# Fitting a minibinder to a DUF6817 protein

The target is a DUF6817 domain-containing protein from Gammaproteobacteria, and the sequence used may be just one domain of it. The site is mostly helical, with one loop segment, and mixes hydrophobic and polar side chains.

Target sequence: MNSKFNKLSELGAGEFEHLNGSLINHLNSTYQLLEKWGASQELCDSGLYHAAYGTAGFEAQVVSLSQRNDIAKIIGKTAEEIVYLYCSCDRGFVFNNFNGNSAIKFRDRFTETEFELTHEQAQQFCELTVANELELAIDSVEFLKEHGQGLLNLFLKMKPLLSKPANETVKSVLGSVA

Starting binder, 72 residues: MRRLSRDEQLEAFKAFMAERAEERGNNGDARRLYRLAVLAFLWYRRGLLSEESFRRFLREQTDVSLDDLPFL

Co-folded model of the target and the binder:
């Protein structure tokens, strides 16, 4: 059973009304956390748009997959490719197969194809994942209590792929749950 | 009767918000707010963000009144 990592893929926002306002604030805060860590502009913009096509844990799509060009015109092609990768992640597959070496075996849930991320993709994917989940943990004591240990275990495996500031934030936010 | 298509409304909104970003010097904060506003508009159009929430976002983050947008 892979419930620990599947629960990460099932995380969503709150009530629909609170979801809409709360989700916008979450996306903006994810951008700002990445910016604080010194991430590229493209990665920061991907944090802002990371739910555009829905995710495995939050299936509400802002746009359909046929509108990828429209998103690319707004945030740039590079940022849009990071957003697509993030949204396409089959989290159960990816995190259950992640063994802590720098190679990430990835499954695109939209096309049902498997491949290994390039090193650059792995760094971008991990940094974005950590920014997104830590922002939720910072904002919610209940989220931290329910998911903090699972997140810490996962993010320790990601450590070689994360920036130094990202790793320091992991320790600051999640160190108390250990 | 509506005169603008979905795509034309999006382009009109983008043009309006791009002008606001230029007024702020088109710096990093201005471009972030532009992109966030376009995302909020897409949610609003899908019915995933209420008109009240969208108006509040625009007023609080961008100083824009929804009533100043003739395509809506």
């Amino acid at each position: 059973m892979n419930s620990k990592f599947n629960k990460l893929s099932e995380l969503g926002a709150g009530e629909f009304e609170h979801l809409n306002g709360s989700l916008i604030n979450h996306l903006n805060s994810t951008y700002q956390l990445l910016e604080k860590w010194g991430a590229s502009q493209e990665l920061c913009d991907s944090g802002l748009y990371h739910a555009a096509y829905g995710t495995a844990g939050f299936e509400a799509q802002v746009v359909s997959l046929s509108q990828r060009n429209d998103i690319a015109k707004i945030i740039g092609k590079t940022a849009e490719e990071i957003v697509y990768l993030y949204c396409s992640c089959d989290r159960g597959f990816v995190f259950n197969n992640f063994n802590g070496n720098s190679a990430i075996k990835f499954r695109d849930r939209f096309t049902e194809t498997e491949f290994e991320l390039t090193h650059e993709q792995a760094q971008q994917f991990c940094e974005l994942t950590v920014a997104n989940e830590l922002e939720l943990a910072i904002d919610s004591v209940e989220f931290l209590k329910e998911h903090g240990q699972g997140l810490l275990n996962l993010f320790l495996k990601m450590k070689p792929l994360l920036s130094k500031p990202a790793n320091e934030t992991v320790k600051s936010v999640l160190g108390s749950v250990a | 009767m509506r005169r603008l298509s979905r795509d034309e409304q999006l382009e009109a909104f983008k043009a309006f918000m791009a002008e606001r970003a230029e007024e702020r010097g088109n710096n990093g904060d201005a471009r972030r707010l532009y992109r966030l506003a376009v995302l909020a508009f897409l949610w609003y159009r899908r019915g995933l963000l209420s008109e009240e929430s969208f108006r509040r976002f625009l007023r609080e983050q961008t100083d824009v009144s929804l009533d100043d947008l003739p395509f809506l």

All structures and binding effects here are model predictions, not experimental findings. Each candidate mutates the binder and is compared with the baseline, the best design so far. The first baseline is the starting binder, which the model cannot place on the target with confidence.

## Late helix 2 and the following loop

The first candidate changes leucine 42 to phenylalanine in helix 2 and leucine 49 to arginine in the loop. It is inferior by the score. Neither design has a reliable binding mode, so contacts cannot explain the difference.

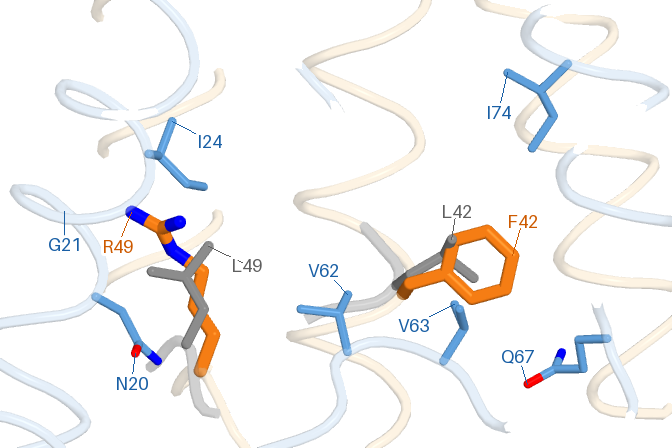
Leucine 42 to phenylalanine and leucine 49 to arginine with target Asn20, Ile24, Val62 and Val63, showing old side chains in gray, new ones in orange and target residues in blue. Throughout, dashed lines are the polar contacts of just the one model drawn; the text follows the consensus of the predictions, so the two can differ.

Mutating leucine 48 to asparagine, in the same loop, is expected to help. The binder now takes a defined position, with Asn48 hydrogen bonding through its backbone to target Asn20 and also bonding to the backbone of target Gln61. A small polar residue may help this sequence settle against these polar groups. The candidate becomes the baseline.

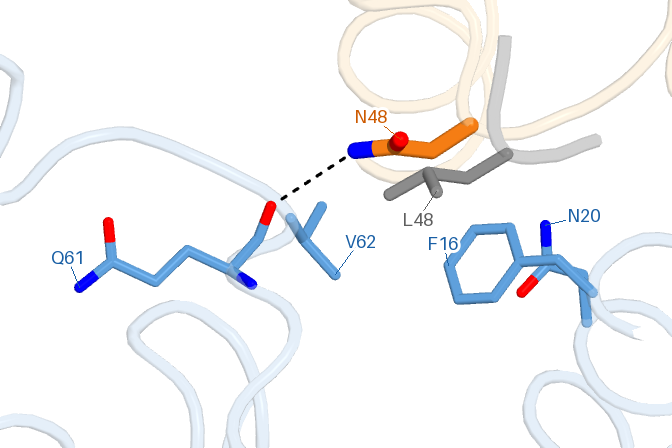
Leucine 48 to asparagine, with target Phe16, Asn20, Gln61 and Val62.

## Along helix 2

Next come arginine 32 to tryptophan and tryptophan 43 to serine, together far inferior by the score. In the baseline, Arg32 hydrogen bonds to target Asn28 and rests against target Tyr31 and Leu48, while Trp43 covers target Asn20, Leu23, Ile24 and Val62. The candidate's placement becomes uncertain. Serine is probably too small for that patch, though either mutation could be responsible.

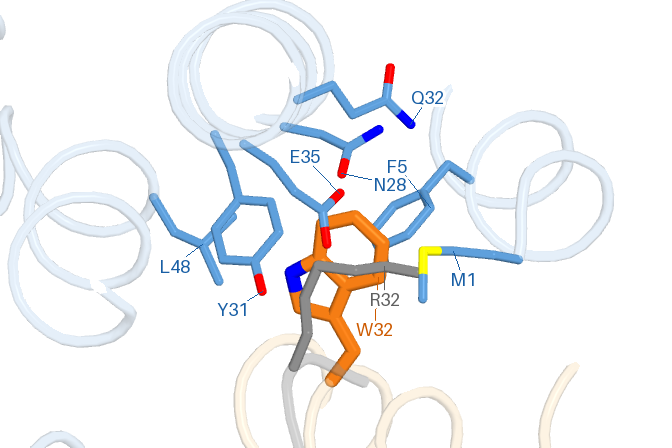
Arginine 32 to tryptophan, with target Asn28, Tyr31 and Leu48.

Lysine 14 to tyrosine, in helix 1, paired with arginine 32 to glycine, is expected to hurt. Lys14 only grazes target Lys73 and Ile74, whereas Tyr14 bonds to the backbone of the first and packs against the second. Binder Leu10, Glu11 and Gly28 also gain contacts, including a salt bridge from Glu11 to target Lys73. Gly32, however, loses the bond to target Asn28 and most of the packing. That loss, with glycine's tendency to loosen helices, may outweigh the gains.

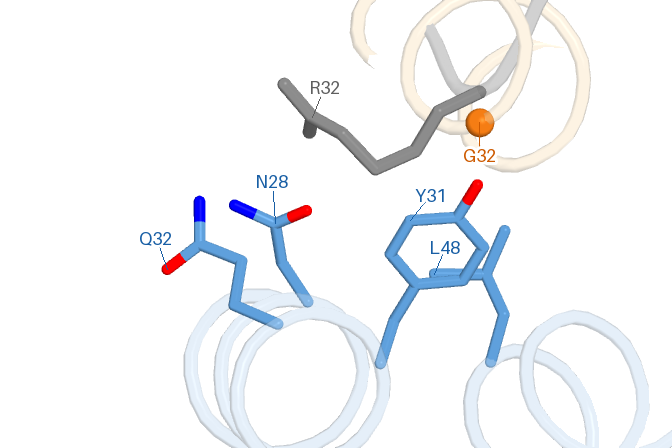
Arginine 32 to glycine, with target Asn28, Tyr31 and Leu48.

Leucine 39 to tryptophan, on its own, is expected to hurt badly. Leu39 sits against target Tyr49 and Val62, and with tryptophan no dependable complex emerges. The large ring is hydrophobic too, so the likely problem is room.

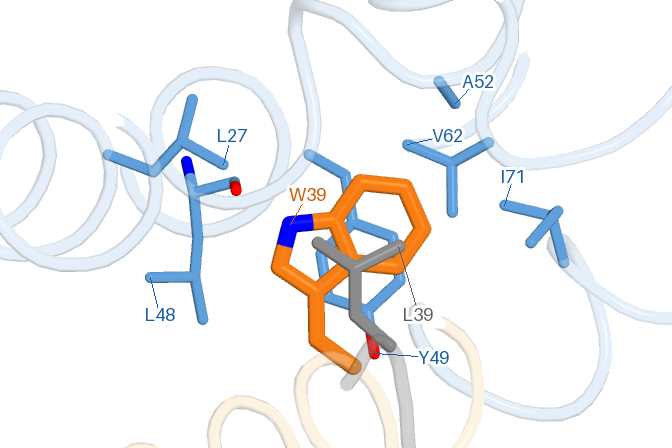
Leucine 39 to tryptophan, with target Leu27, Leu48, Tyr49 and Val62.

With arginine 32 to tyrosine and leucine 39 to arginine, the candidate is far inferior by the score. The model can no longer place it reliably. The pair removes the arginine that bonds to target Asn28 and puts a charge where leucine meets target Tyr49 and Val62. Both are plausible costs.

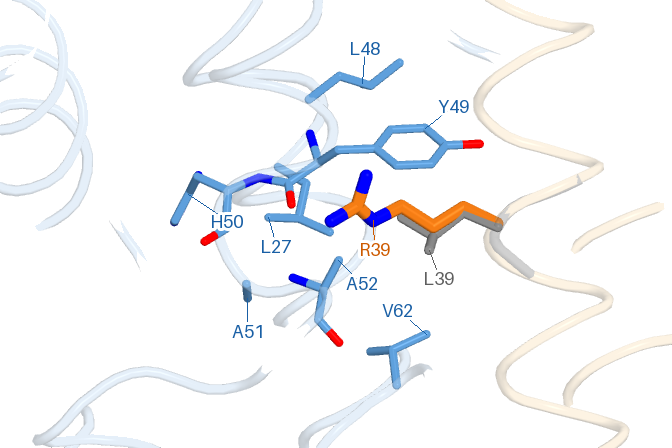
Leucine 39 to arginine, overlaid on the baseline's pose, with target Leu48, Tyr49 and Val62.

Changing leucine 36 to arginine and leucine 49 to glutamine is expected to hurt severely. Leu36 lies against target Ile24, Asn28 and Leu48, and binder Leu49 against target Asn20 and Ile24. The candidate has no settled position, perhaps because two nonpolar neighbors of target Ile24 turn polar at once.

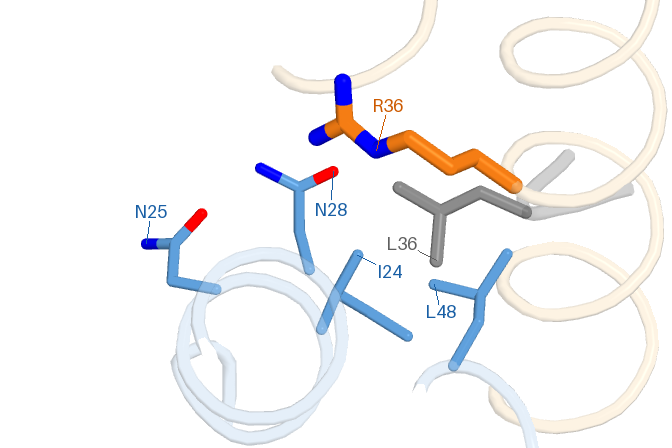
Leucine 36 to arginine, with target Ile24, Asn28 and Leu48.

Tryptophan 43 to aspartate proves far inferior by the score. The ring's contacts with target Asn20, Leu23, Ile24 and Val62 give way to an uncertain binding mode. As the only mutation, it shows that this position matters, presumably because a short, charged side chain is costly to bury against a hydrophobic patch.

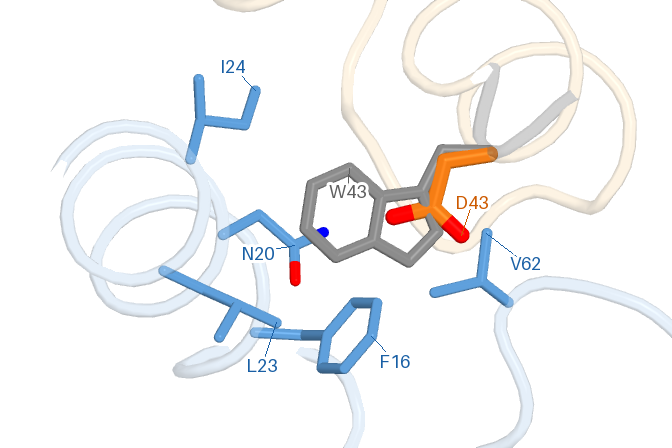
Tryptophan 43 to aspartate, overlaid on the baseline's pose, with target Asn20, Leu23, Ile24 and Val62.

## Facing target Asn20 and Val62

The next candidate carries tryptophan 43 to phenylalanine and leucine 49 to tryptophan. It is far superior by the score. Phe43 keeps the old ring's partners and adds target Leu27, while Trp49 keeps target Asn20 and Ile24 and adds Glu17. Binder Leu39 gains target Leu27 and Leu48, and binder Lys14 packs against target Ile74. Binder Leu36 loses target Ile24, and binder Asn48 loses its bond to target Gln61. The smaller ring may let helix 2 seat more closely while the larger one covers more surface, but the credit cannot be divided. Both mutations enter the baseline.

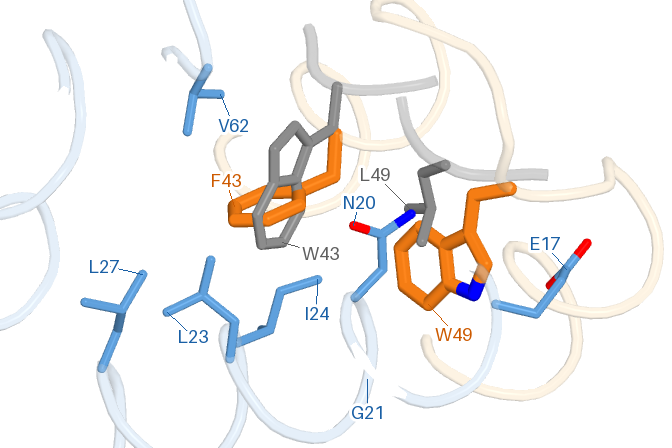
Tryptophan 43 to phenylalanine and leucine 49 to tryptophan, with target Glu17, Asn20, Ile24 and Leu27.

Returning phenylalanine 43 to tryptophan while mutating arginine 46 to alanine is expected to hurt greatly. The larger ring touches target Gln61 but gives up Leu27. Alanine makes no lasting contact, so the arginine's hydrogen bonds to target Asn20 and the Gln61 backbone disappear. A poorer ring fit, the missing arginine or both could explain the drop.

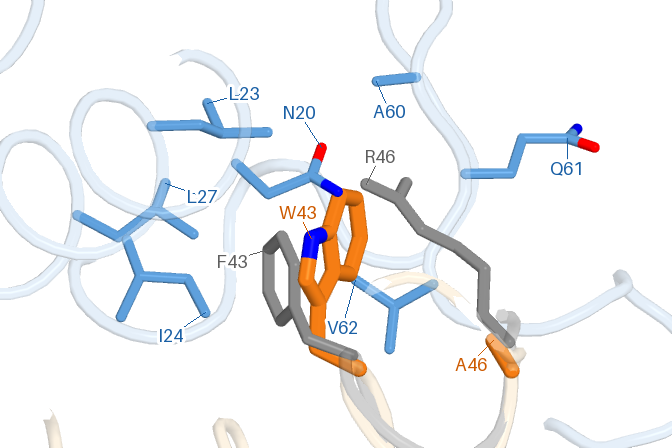
Phenylalanine 43 to tryptophan and arginine 46 to alanine, with target Asn20, Leu27 and Gln61.

Reverting asparagine 48 to leucine is roughly level by the score, and asparagine stays. Asn48 now packs only against target Phe16. Leucine adds target Val62 and Asn20, including a backbone hydrogen bond to the latter. Binder Leu36 and Leu39 pick up target Ile24, but Trp49 loses target Glu17. Asparagine's earlier advantage seems to depend on context, and may fade once Phe43 and Trp49 are present.

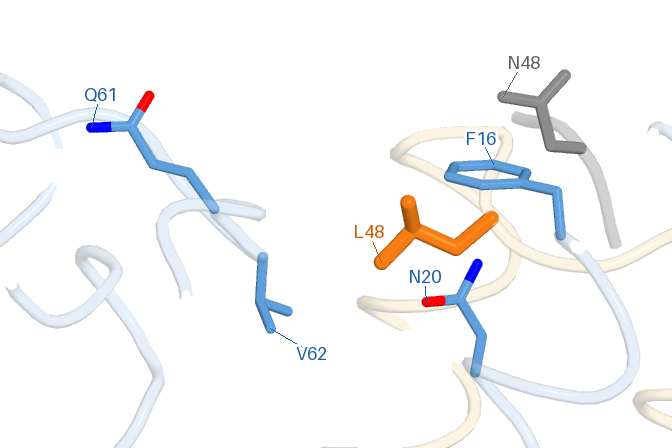
Asparagine 48 to leucine, with target Phe16, Asn20 and Val62.

Phenylalanine 43 to aspartate is expected to hurt heavily. Without the ring against target Asn20, Leu23, Ile24, Leu27 and Val62, the model finds no convincing placement. Aspartate fares poorly in both backgrounds, which supports a need for nonpolar bulk here.

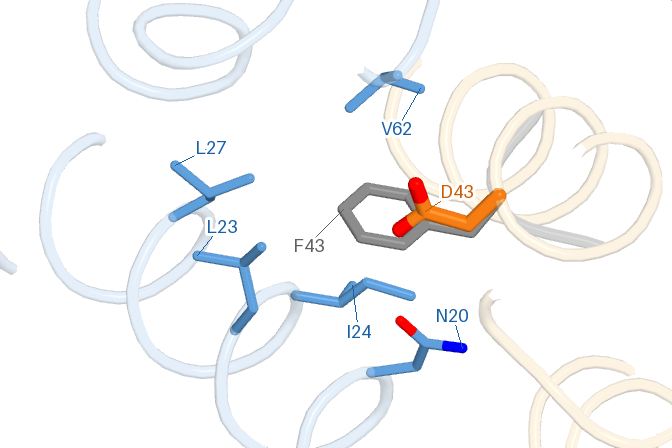
Phenylalanine 43 to aspartate, overlaid on the baseline's pose, with target Leu23, Ile24, Leu27 and Val62.

Arginine 46 to lysine is expected to make little difference, and arginine is retained. Lysine only brushes target Gln61 and Val62, losing both of the arginine's hydrogen bonds. Those bonds therefore look dispensable, at least while a long, positive side chain remains. This casts more suspicion on Trp43 in the earlier pairing with Ala46, although alanine is not tested alone.

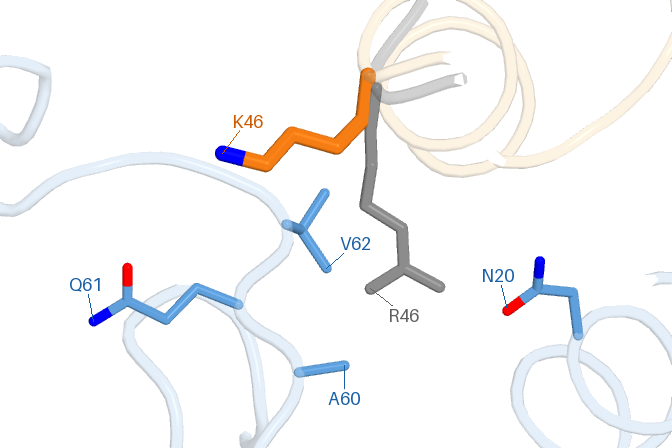
Arginine 46 to lysine, with target Asn20, Gln61 and Val62.

## Helices 2 and 3

Combining valine 38 to isoleucine with leucine 39 to glutamine gives a candidate far inferior by the score. Val38 rests on target Ile74, and Leu39 fits against target Leu27, Leu48 and Tyr49, with a backbone hydrogen bond to the tyrosine. The new binding mode is unresolved. A polar amide in that hydrophobic spot is the likelier cause, but the larger isoleucine may contribute.

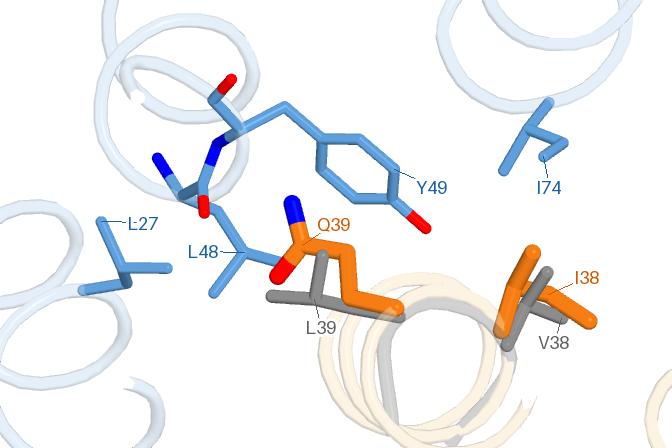
Valine 38 to isoleucine and leucine 39 to glutamine, overlaid on the baseline's pose, with target Leu27, Leu48, Tyr49 and Ile74.

Arginine 31 to methionine in helix 2, with threonine 62 to valine in helix 3, is superior by the score. Arg31 only skims target Gln41, and Met31 has no persistent target contact. Neither does binder position 62, before or after. The contacts do not explain the gain, and both mutations are carried forward.

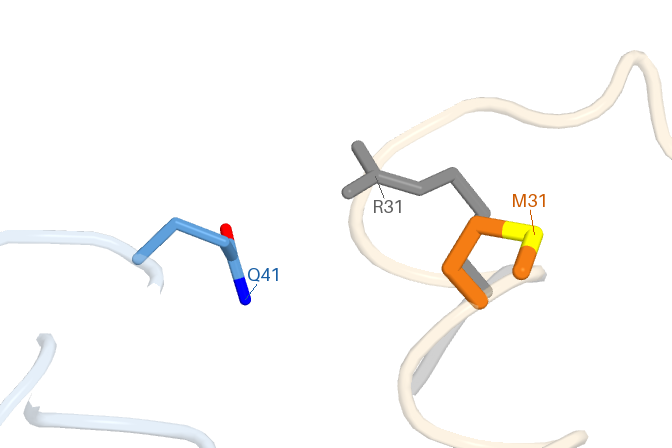
Arginine 31 to methionine, with target Gln41.

Leucine 36 to arginine, this time with leucine 42 to methionine, is expected to hurt considerably. In the baseline, Leu36 touches target Asn28 and Leu42 touches target Val63, but the candidate cannot be placed with confidence. Both candidates with Arg36 lose their defined position, hinting that this long, charged side chain fits poorly, though it never appears alone.

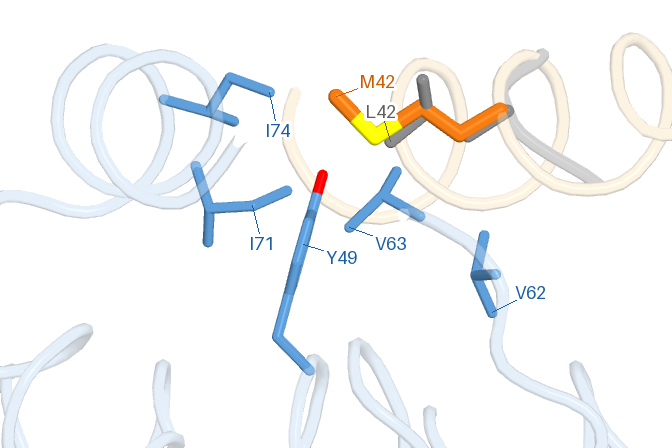
Leucine 42 to methionine, overlaid on the baseline's pose, with target Val62, Val63 and Ile74.

## The resulting complex

The best design carries Met31, Phe43, Asn48, Trp49 and Val62. It is far superior to the start by the score, and its predicted interface is confident.

Final binder: MRRLSRDEQLEAFKAFMAERAEERGNNGDAMRLYRLAVLAFLFYRRGNWSEESFRRFLREQVDVSLDDLPFL

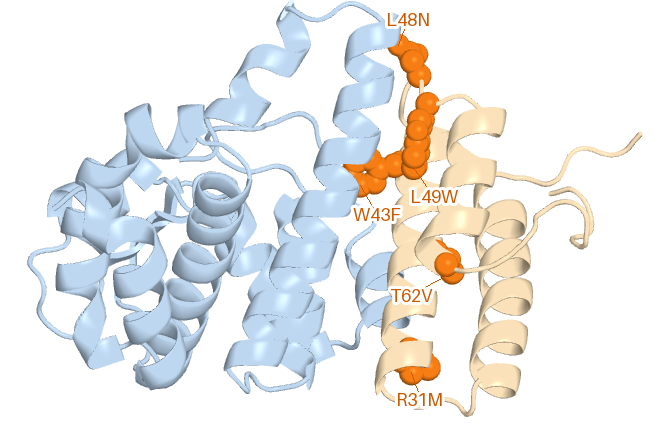
The whole final complex, with the target in pale blue, the binder in pale orange and side chains that differ from the start as orange spheres.

## What this target wants

The predictions favor a hydrophobic face on binder helix 2, centered on positions 39 and 43. They favor leucine at 39, against target Leu27, Leu48 and Tyr49, and phenylalanine at 43, against target Leu23, Ile24, Leu27 and Val62. Phenylalanine's gain comes jointly with Trp49, which covers target Glu17, Asn20 and Ile24. Binder Leu36, Val38 and Leu42 extend this face and appear worth keeping, though they are only mutated in pairs.

Polar contacts surround that core. Binder Arg32 bonds to target Asn28, and every candidate replacing it is inferior, always alongside another mutation. Binder Arg35 forms a salt bridge with target Asp45, and binder Ser50 and Ser53 bond to target Glu17, but these are untested. So is binder Asp7, whose negative charge lies near target Asp70. In the later baseline, binder position 46 accepts arginine or lysine, and 48 accepts asparagine or leucine.

The predictions most clearly disfavor tryptophan at binder position 39 and aspartate at 43. Paired mutations also argue against arginine at 36, arginine or glutamine at 39, and serine at 43.